A valine sits on a β-sheet of the OsmC family peroxiredoxin from Myroides, a small hydrophobic spot among polar neighbours. This protein is our target, and the binder is a nanobody. Nothing here has been tested at the bench: structures and effects on binding are all computed.

Target sequence: MKSTVTAIWQGNFKEGNGFLKGENSTLEGVEYKPVFAKASGQPITNPEELLGSAHATCFNMTLSYILSQAGISAESLQTEVVIGINNNVILSSTLNLVAKIPGIADNEFQDYVIKAKQMCAVGNALKVEIEVNAQLL

Starting nanobody: EVQLQESGGGLVQAGGSLRLSCAASGSNFELGMMGWYRQAPGKQREVVAVIFRTGIAGYVDSVKGRFTISRDNAKNTVYLQMNSLKPEDTAVYYCNVIVLRYPPTTEWGKGTLVTVSS

Here is the predicted structure of the unmutated complex.
């Protein structure tokens, strides 16, 4: 199974911009720039946001899969990912999970979270510190 | 170095309202998820509500519809609007925050007492 994305860049580093083209129409035409070059509130992404999005979605789907194998359906899984960068090096990806899962004990929940961290395909592709903070509601 | 200061607690009659505030100071780092927790006498601390930096919030069932968590990222402050208070809401209320340093740390406030009389 393969997933293909094309990124296009135009112009110089400071004043230029780029666009994504993916297999999914949702990514068609998504604009990206360096963080320093975009104004607040513009619908423009950046590599760090895309990486964090991939990690958060992969983690949510992995945890949902693990829960489903145990016959459990979450009411909601909400994961915030913070990508830590220092001196142009990505050093960490921190996942903050808030979950509502009726009928599950906290110790079972934390065990599933650990398993999801271990099984997450995006997380396993990263050579950075990965930390998960999980709160059951 | 991050210090959390809760305020807004006090004595209120059942059915009344209170608004708690928690301001974070002394951080050189951005703040991530914030939350409100409470501890009644003789009980373990329990989650009340949590809020992401984006404003997405979660609540335990016992307070849903009565309490509202919100935050002001410019002021590094989290709020808890508590309406329709009940005697069972009596507790010391604590805020917390995840400080987005490397590695991230969880910091807790010192608490503010809320007493709901019948």
């Amino acid at each position: 199974m393969k997933s293909t994305v094309t990124a296009i860049w135009q112009g110089n580093f400071k004043e230029g911009n780029g666009f994504l083209k993916g297999e999914n129409s949702t990514l068609e035409g998504v604009e990206y720039k360096p963080v320093f070059a975009k104004a607040s509130g513009q619908p423009i992404t950046n590599p760090e946001e895309l990486l964090g999005s991939a990690h958060a979605t992969c983690f949510n789907m992995t945890l949902s899969y693990i829960l489903s194998q145990a016959g459990i359906s979450a009411e909601s899984l909400q994961t915030e990912v913070v990508i830590g960068i220092n001196n142009n090096v990505i050093l960490s990806s921190t996942l903050n999970l808030v979950a509502k899962i009726p009928g599950i004990a906290d110790n079972e929940f934390q065990d599933y979270v650990i398993k999801a961290k271990q099984m997450c395909a995006v997380g396993n592709a990263l050579k950075v510190e990965i930390e998960v903070n999980a709160q059951l509601l | 170095e991050v210090q959390l200061q809760e305020s807004g607690g006090g004595l209120v009659q059942a059915g009344g309202s209170l608004r708690l505030s928690c301001a974070a100071s002394g951080s050189n780092f951005e703040l991530g998820m914030m939350g409100w927790y409470r501890q009644a006498p003789g009980k373990q601390r329990e989650v009340v509500a949590v809020i992401f930096r984006t404003g997405i919030a979660g609540y335990v069932d016992s307070v849903k519809g009565r309490f509202t968590i919100s935050r002001d990222n410019a002021k590094n402050t989290v709020y808890l609007q508590m309406n329709s208070l009940k005697p069972e809401d009596t507790a010391v209320y604590y805020c917390n925050v995840i400080v987005l340093r490397y590695p991230p740390t969880t910091e807790w406030g010192k608490g503010t007492l809320v007493t709901v009389s019948s």

Numbering runs sequentially along each chain, without an antibody scheme. The valine is target V98, covered by V50 and F52 from the binder's CDR2 loop. F52 also touches target Q78, E80 and N96. CDR3 reaches toward target L91 and E129, while the binder's framework meets target K100, Q135 and L137.

All mutations are in the binder. Each variant is built on the reference, the best design so far, and compared with it.

## Variant 1: F52K/P104H

After F52K/P104H, does the nanobody bind more or less avidly?

Prediction: Less avidly, it seems. Lysine replaces the ring over target V98, and histidine replaces a CDR3 proline resting on target T94. The variant cannot be placed reliably, so its new contacts are unknown.

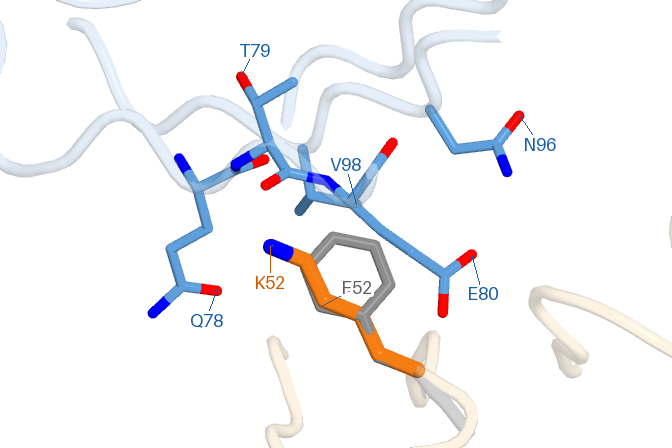
F52K overlaid on the reference pose near target Q78, E80, N96 and V98, with the old side chain gray, the new one orange and target residues blue. Dashes in these pictures mark polar contacts in a single prediction; the text counts only contacts that most of the models share.

## Variant 2: M33F/I56T

Would M33F/I56T leave binding unaffected?

Prediction: No, binding would drop. In the reference, CDR1's M33 lies against target N96, and CDR2's I56 grazes target Q78. A rigid ring may fit less well than methionine, but the new arrangement is uncertain.

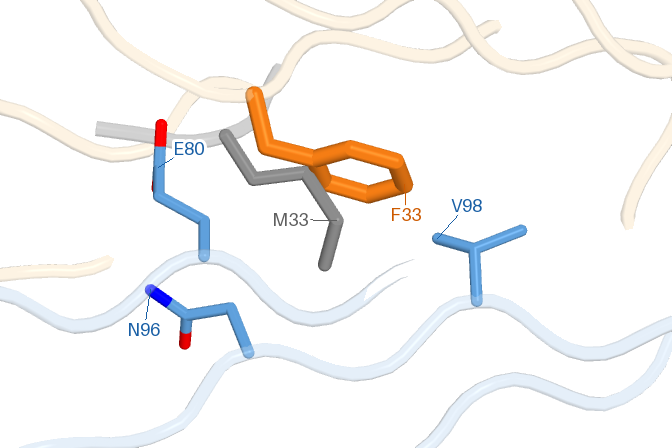
M33F beside target E80, N96 and V98.

## Variant 3: I56L/L100F

Is I56L/L100F expected to increase affinity?

Prediction: No, a decrease is expected. Both positions stay hydrophobic, so shape may matter where binder L100 meets target V82 or I56 skims target Q78. No dependable pose emerges to say which.

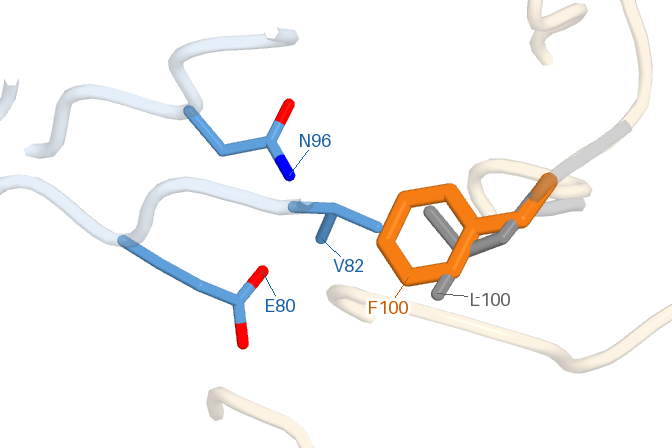
L100F beside target E80, V82 and N96.

## Variant 4: M33R/F52Y

Is M33R/F52Y a tighter or looser binder than the reference?

Prediction: Looser. Two nonpolar side chains touching target N96 give way to a charge and a hydroxyl-bearing ring. The added polarity may be costly to bury, though the contacts are unresolved.

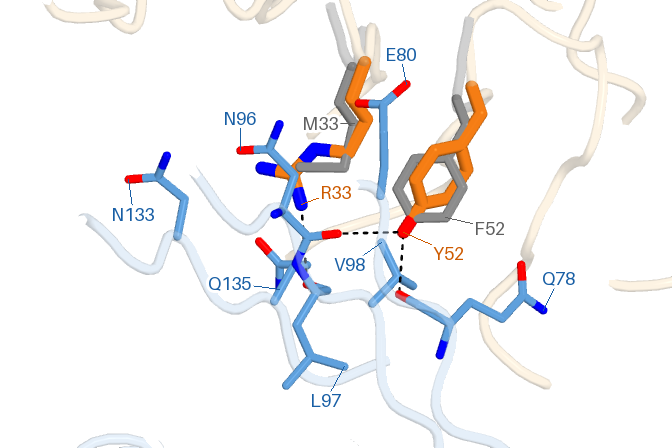
M33R and F52Y among target Q78, E80, N96, V98 and Q135.

## Variant 5: F52H/I98S

Could F52H/I98S weaken the interaction?

Prediction: Yes, it likely does. The ring over target V98 becomes smaller and more polar, as does the CDR3 side chain against target N133. Lost hydrophobic contact is plausible, but there is no trustworthy structure to check.

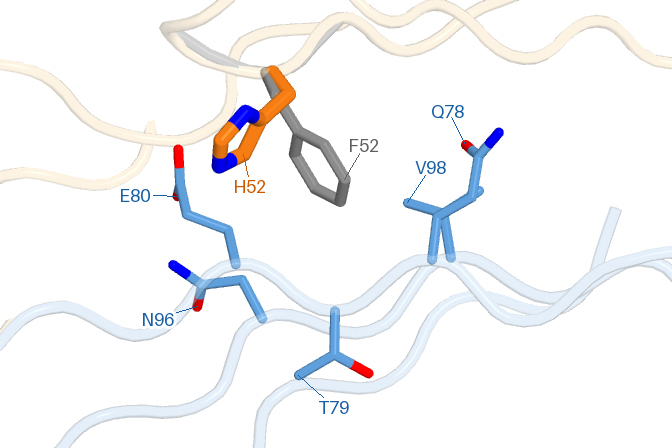
F52H overlaid on the reference pose near target Q78, E80, N96 and V98.

## Variant 6: M33K/I56T

What does M33K/I56T do to binding?

Prediction: Reduced binding. Lysine brings a charge where methionine meets target N96, and the binder's placement becomes unclear. As in variant 2, I56T could share the blame.

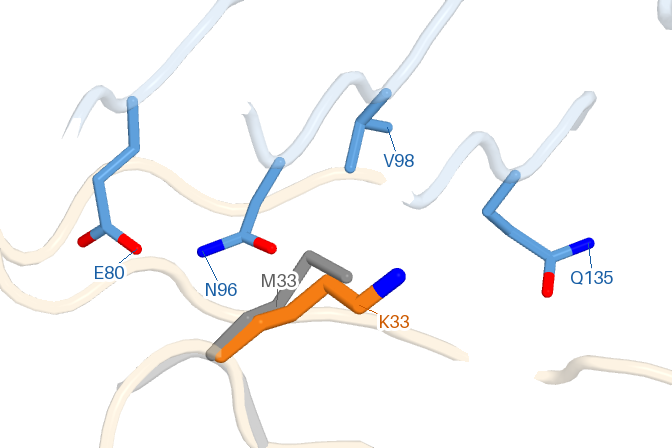
M33K overlaid on the reference pose near target E80, N96, V98 and Q135.

## Variant 7: T54S/Y102L

With T54S/Y102L, is the target bound more or less avidly?

Prediction: Far more avidly, it seems. Binder T54 has no steady contact, whereas S54 forms a backbone hydrogen bond with target E80. Shedding threonine's methyl group may let CDR2 settle closer. In CDR3, L102 keeps tyrosine's contact with target L91 but gives up target S92 and E129. Either mutation could drive the gain, and both carry forward as the new reference.

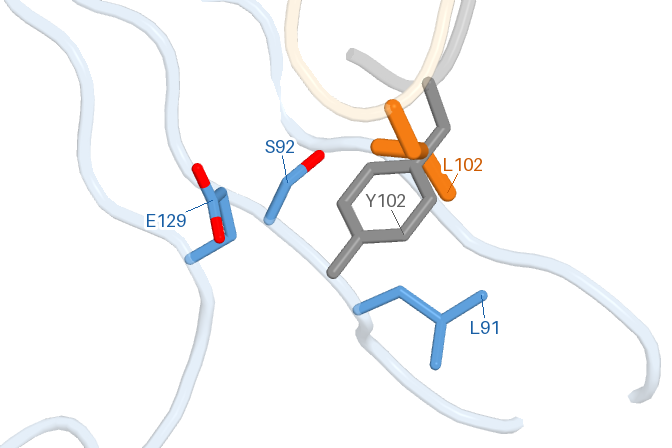
Y102L beside target L91, S92 and E129.

## Variant 8: F52Y/R53K

Is it true that F52Y/R53K would leave binding unchanged?

Prediction: No, binding would fall. Binder Y52 keeps the ring's contacts and adds hydrogen bonds to the backbone of target Q78, N96 and V98. However, K53 only brushes target E80, and binder positions 53 and 54 both lose their backbone hydrogen bonds to it. Binder P104 also leaves target E131. The new bonds apparently fail to repay these losses.

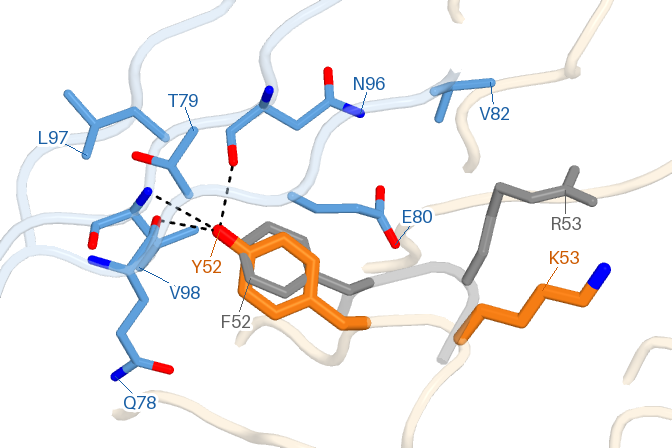
F52Y and R53K among target Q78, E80, V82, N96 and V98.

## Variant 9: F52Y/P103S

Should F52Y/P103S raise affinity?

Prediction: No, a large decrease is expected. This time tyrosine comes without a reliable pose. Binder P103 hardly reaches target E129 and E131, but its rigidity may help shape CDR3.

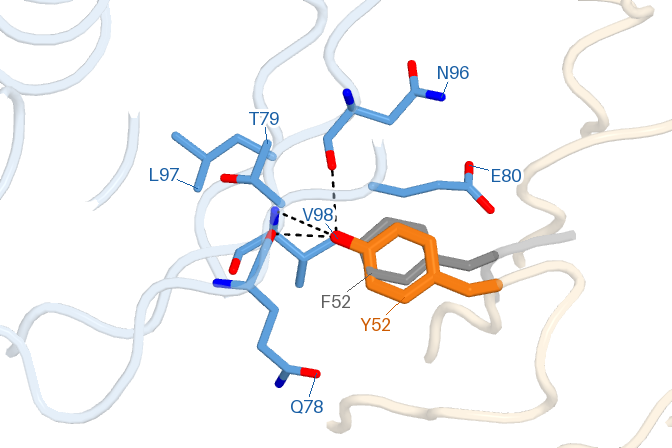
F52Y beside target Q78, E80, N96 and V98.

## Variant 10: V50M/F52K

Does V50M/F52K bind more tightly or loosely than the reference?

Prediction: Much more loosely. Both side chains covering target V98 change, one growing longer and the other gaining a charge. Lysine probably makes a poor cover for valine, although the new geometry is uncertain.

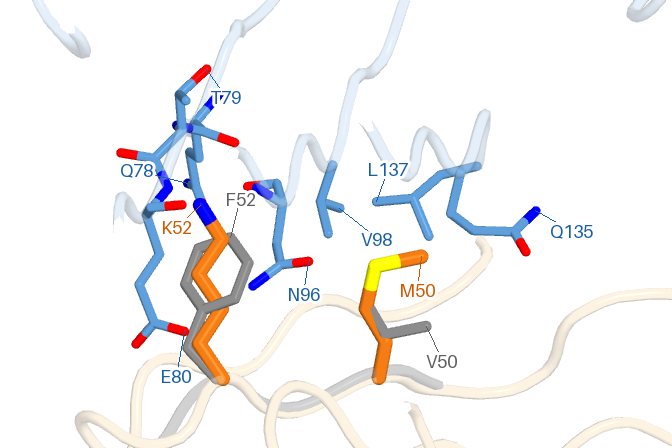
V50M and F52K overlaid on the reference pose near target E80, N96, V98 and Q135.

## Variant 11: F52D/P104F

Might F52D/P104F weaken the interaction?

Prediction: Yes, probably by a lot. Aspartate could repel nearby target E80, and phenylalanine may crowd the spot where proline meets target T94 and E131. Without a credible pose, both ideas remain inferences.

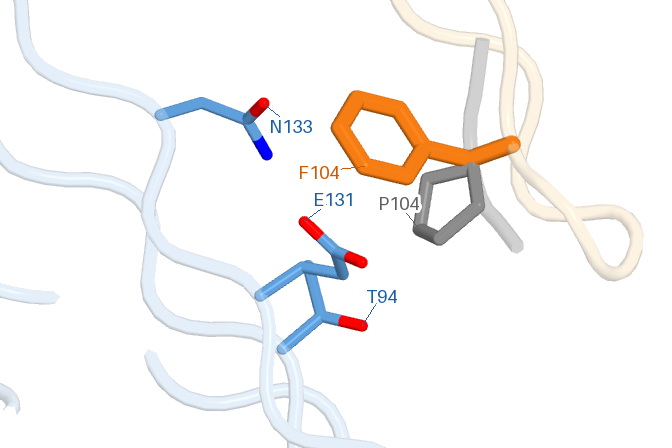
P104F overlaid on the reference pose near target T94, E131 and N133.

## Variant 12: V50L/R53K

What is the consequence of V50L/R53K?

Prediction: Reduced binding. Binder L50 still touches target V98 and now reaches target Q135. K53 keeps the backbone hydrogen bond to target E80 but loses arginine's snug fit against it, and binder S54 loses its own bond. As in variant 8, a loosened hold on E80 may be the cost.

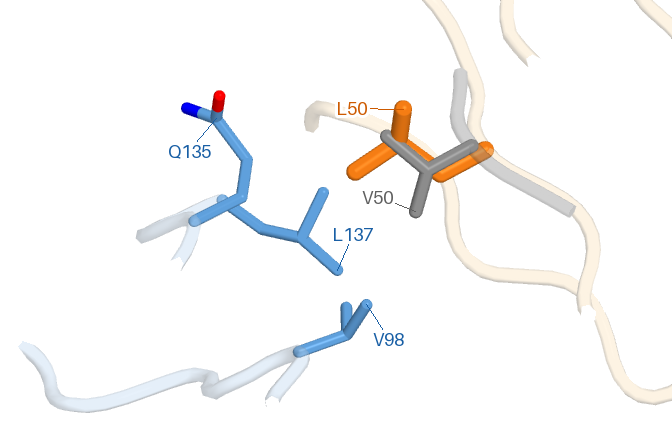
V50L beside target V98, Q135 and L137.

## Variant 13: F52N/Y59R

After F52N/Y59R, does the binder hold on more or less avidly?

Prediction: Far less avidly, it appears. A small amide replaces the ring over target V98, while arginine replaces a tyrosine that just skims target L137. Losing the ring seems the likelier cause, but the new contacts cannot be read.

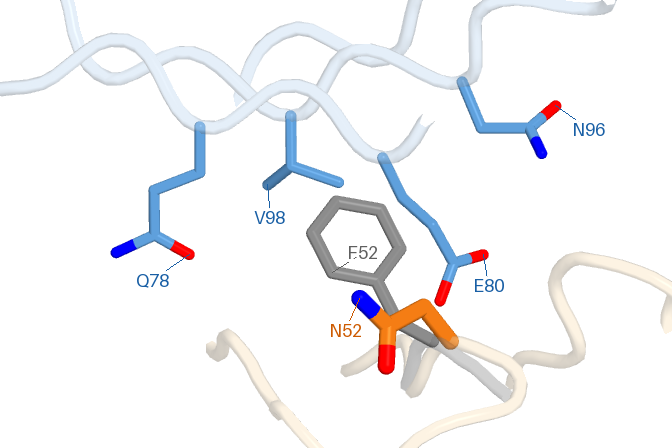
F52N overlaid on the reference pose near target Q78, E80, N96 and V98.

## Variant 14: I56D/I98Y

Would binding be unaffected by I56D/I98Y?

Prediction: No, it would drop. Binder D56 turns a glancing contact with target Q78 into a hydrogen bond, Y98 stays against target N133, and L102 gains target S92. These contacts do not explain the loss.

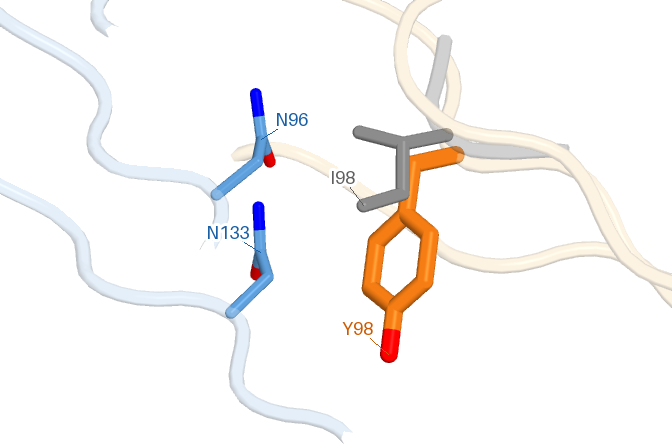
I98Y beside target N96 and N133.

## Variant 15: R53H/I56M

Is higher affinity expected from R53H/I56M?

Prediction: No, lower affinity is expected. Binder M56 sits more fully against target Q78 than isoleucine does. H53 retains the backbone hydrogen bond to target E80 but lacks arginine's close packing there, which may outweigh that gain.

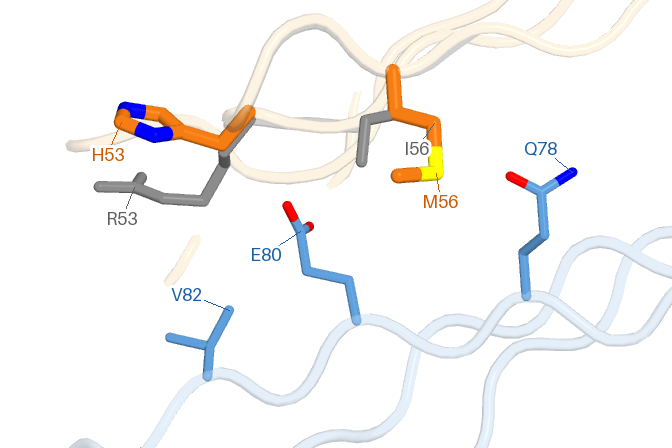
R53H and I56M beside target Q78, E80 and V82.

## Variant 16: F52L/I56L

Relative to the reference, is F52L/I56L tighter or looser?

Prediction: Neither; affinity is about the same. Binder L52 loses target Q78 but still covers target E80, N96 and V98, while L56, like isoleucine, only grazes Q78. Elsewhere, binder M33 gains target N133, V50 gains target Q135, and S54 adds a hydrogen bond to target E80. Position 52 may need hydrophobicity more than aromaticity. The reference stays as it is.

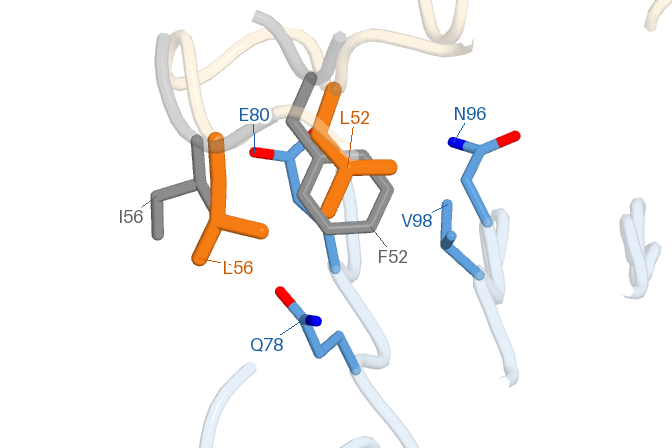
F52L and I56L beside target Q78, E80, N96 and V98.

## Variant 17: F52N/P103N

Could F52N/P103N loosen the interaction?

Prediction: Yes, it likely weakens it greatly. Asparagine again replaces the hydrophobic cover of target V98, and CDR3 loses a proline at the interface's edge. No convincing pose emerges, and either change could contribute.

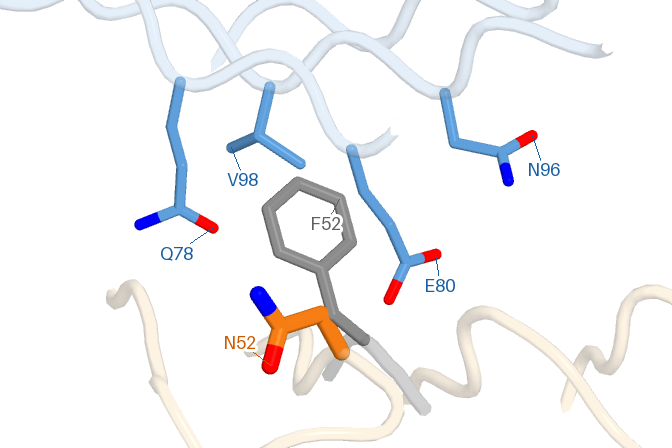
F52N beside target Q78, E80, N96 and V98.

## Variant 18: I56M/L100R

How does I56M/L100R affect binding?

Prediction: Greatly enhanced binding. The pose shifts. Binder R100 trades leucine's contact with target V82 for a salt bridge to target E131. Position 56 goes from brushing target Q78 to lying across target E80, N96 and V98.

Binder M33 moves from target N96 to A134, and F52 gains target L97. Binder V50 now rests against target Q135, while Y37 and V47 lose their packing there.

Since I56M also appears in the unsuccessful variant 15, its value may depend on its partner, with the salt bridge perhaps favoring a pose that methionine can fill. Both mutations are kept.

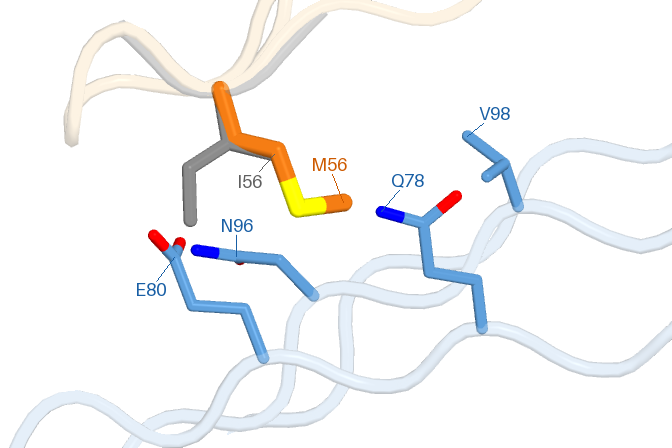
I56M near target Q78, E80, N96 and V98, with the old binder overlaid on the new pose.

## The resulting design

The best design is variant 18, carrying T54S/I56M/L100R/Y102L. It is predicted to bind far better than the start, with a confidently modelled interface.

Final nanobody: EVQLQESGGGLVQAGGSLRLSCAASGSNFELGMMGWYRQAPGKQREVVAVIFRSGMAGYVDSVKGRFTISRDNAKNTVYLQMNSLKPEDTAVYYCNVIVRRLPPTTEWGKGTLVTVSS

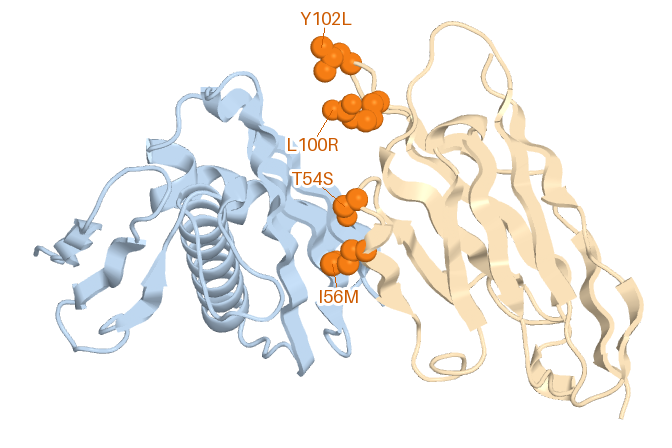
The whole final complex, with the target pale blue, the binder pale orange and side chains that differ from the start as orange spheres.

## What this target wants

The predictions favor hydrophobic cover over target V98 and N96, supplied by binder F52 and, in the final pose, M56. Leucine appears tolerable at 52 in the earlier pose. Around this patch, they favor polar partners for the target's glutamates: a small serine at 54, hydrogen-bonded to target E80 and N96, and arginine at 100, paired with target E131.

Nonpolar support comes from binder M33 on target A134, V50 on target Q135, and V47 and V60 on target L137. Binder Y37 hydrogen-bonds to target Q135, and D61 forms a salt bridge with target K100.

The predictions disfavor variants with polar or charged residues at binder position 52, a ring or positive charge at 33, or replacements for V50, R53, I98, P103 or P104. Because every mutation comes paired, these preferences are inferences. Extra hydrogen bonds alone are a poor guide, since variants 8 and 14 form new ones and are still predicted to bind less well.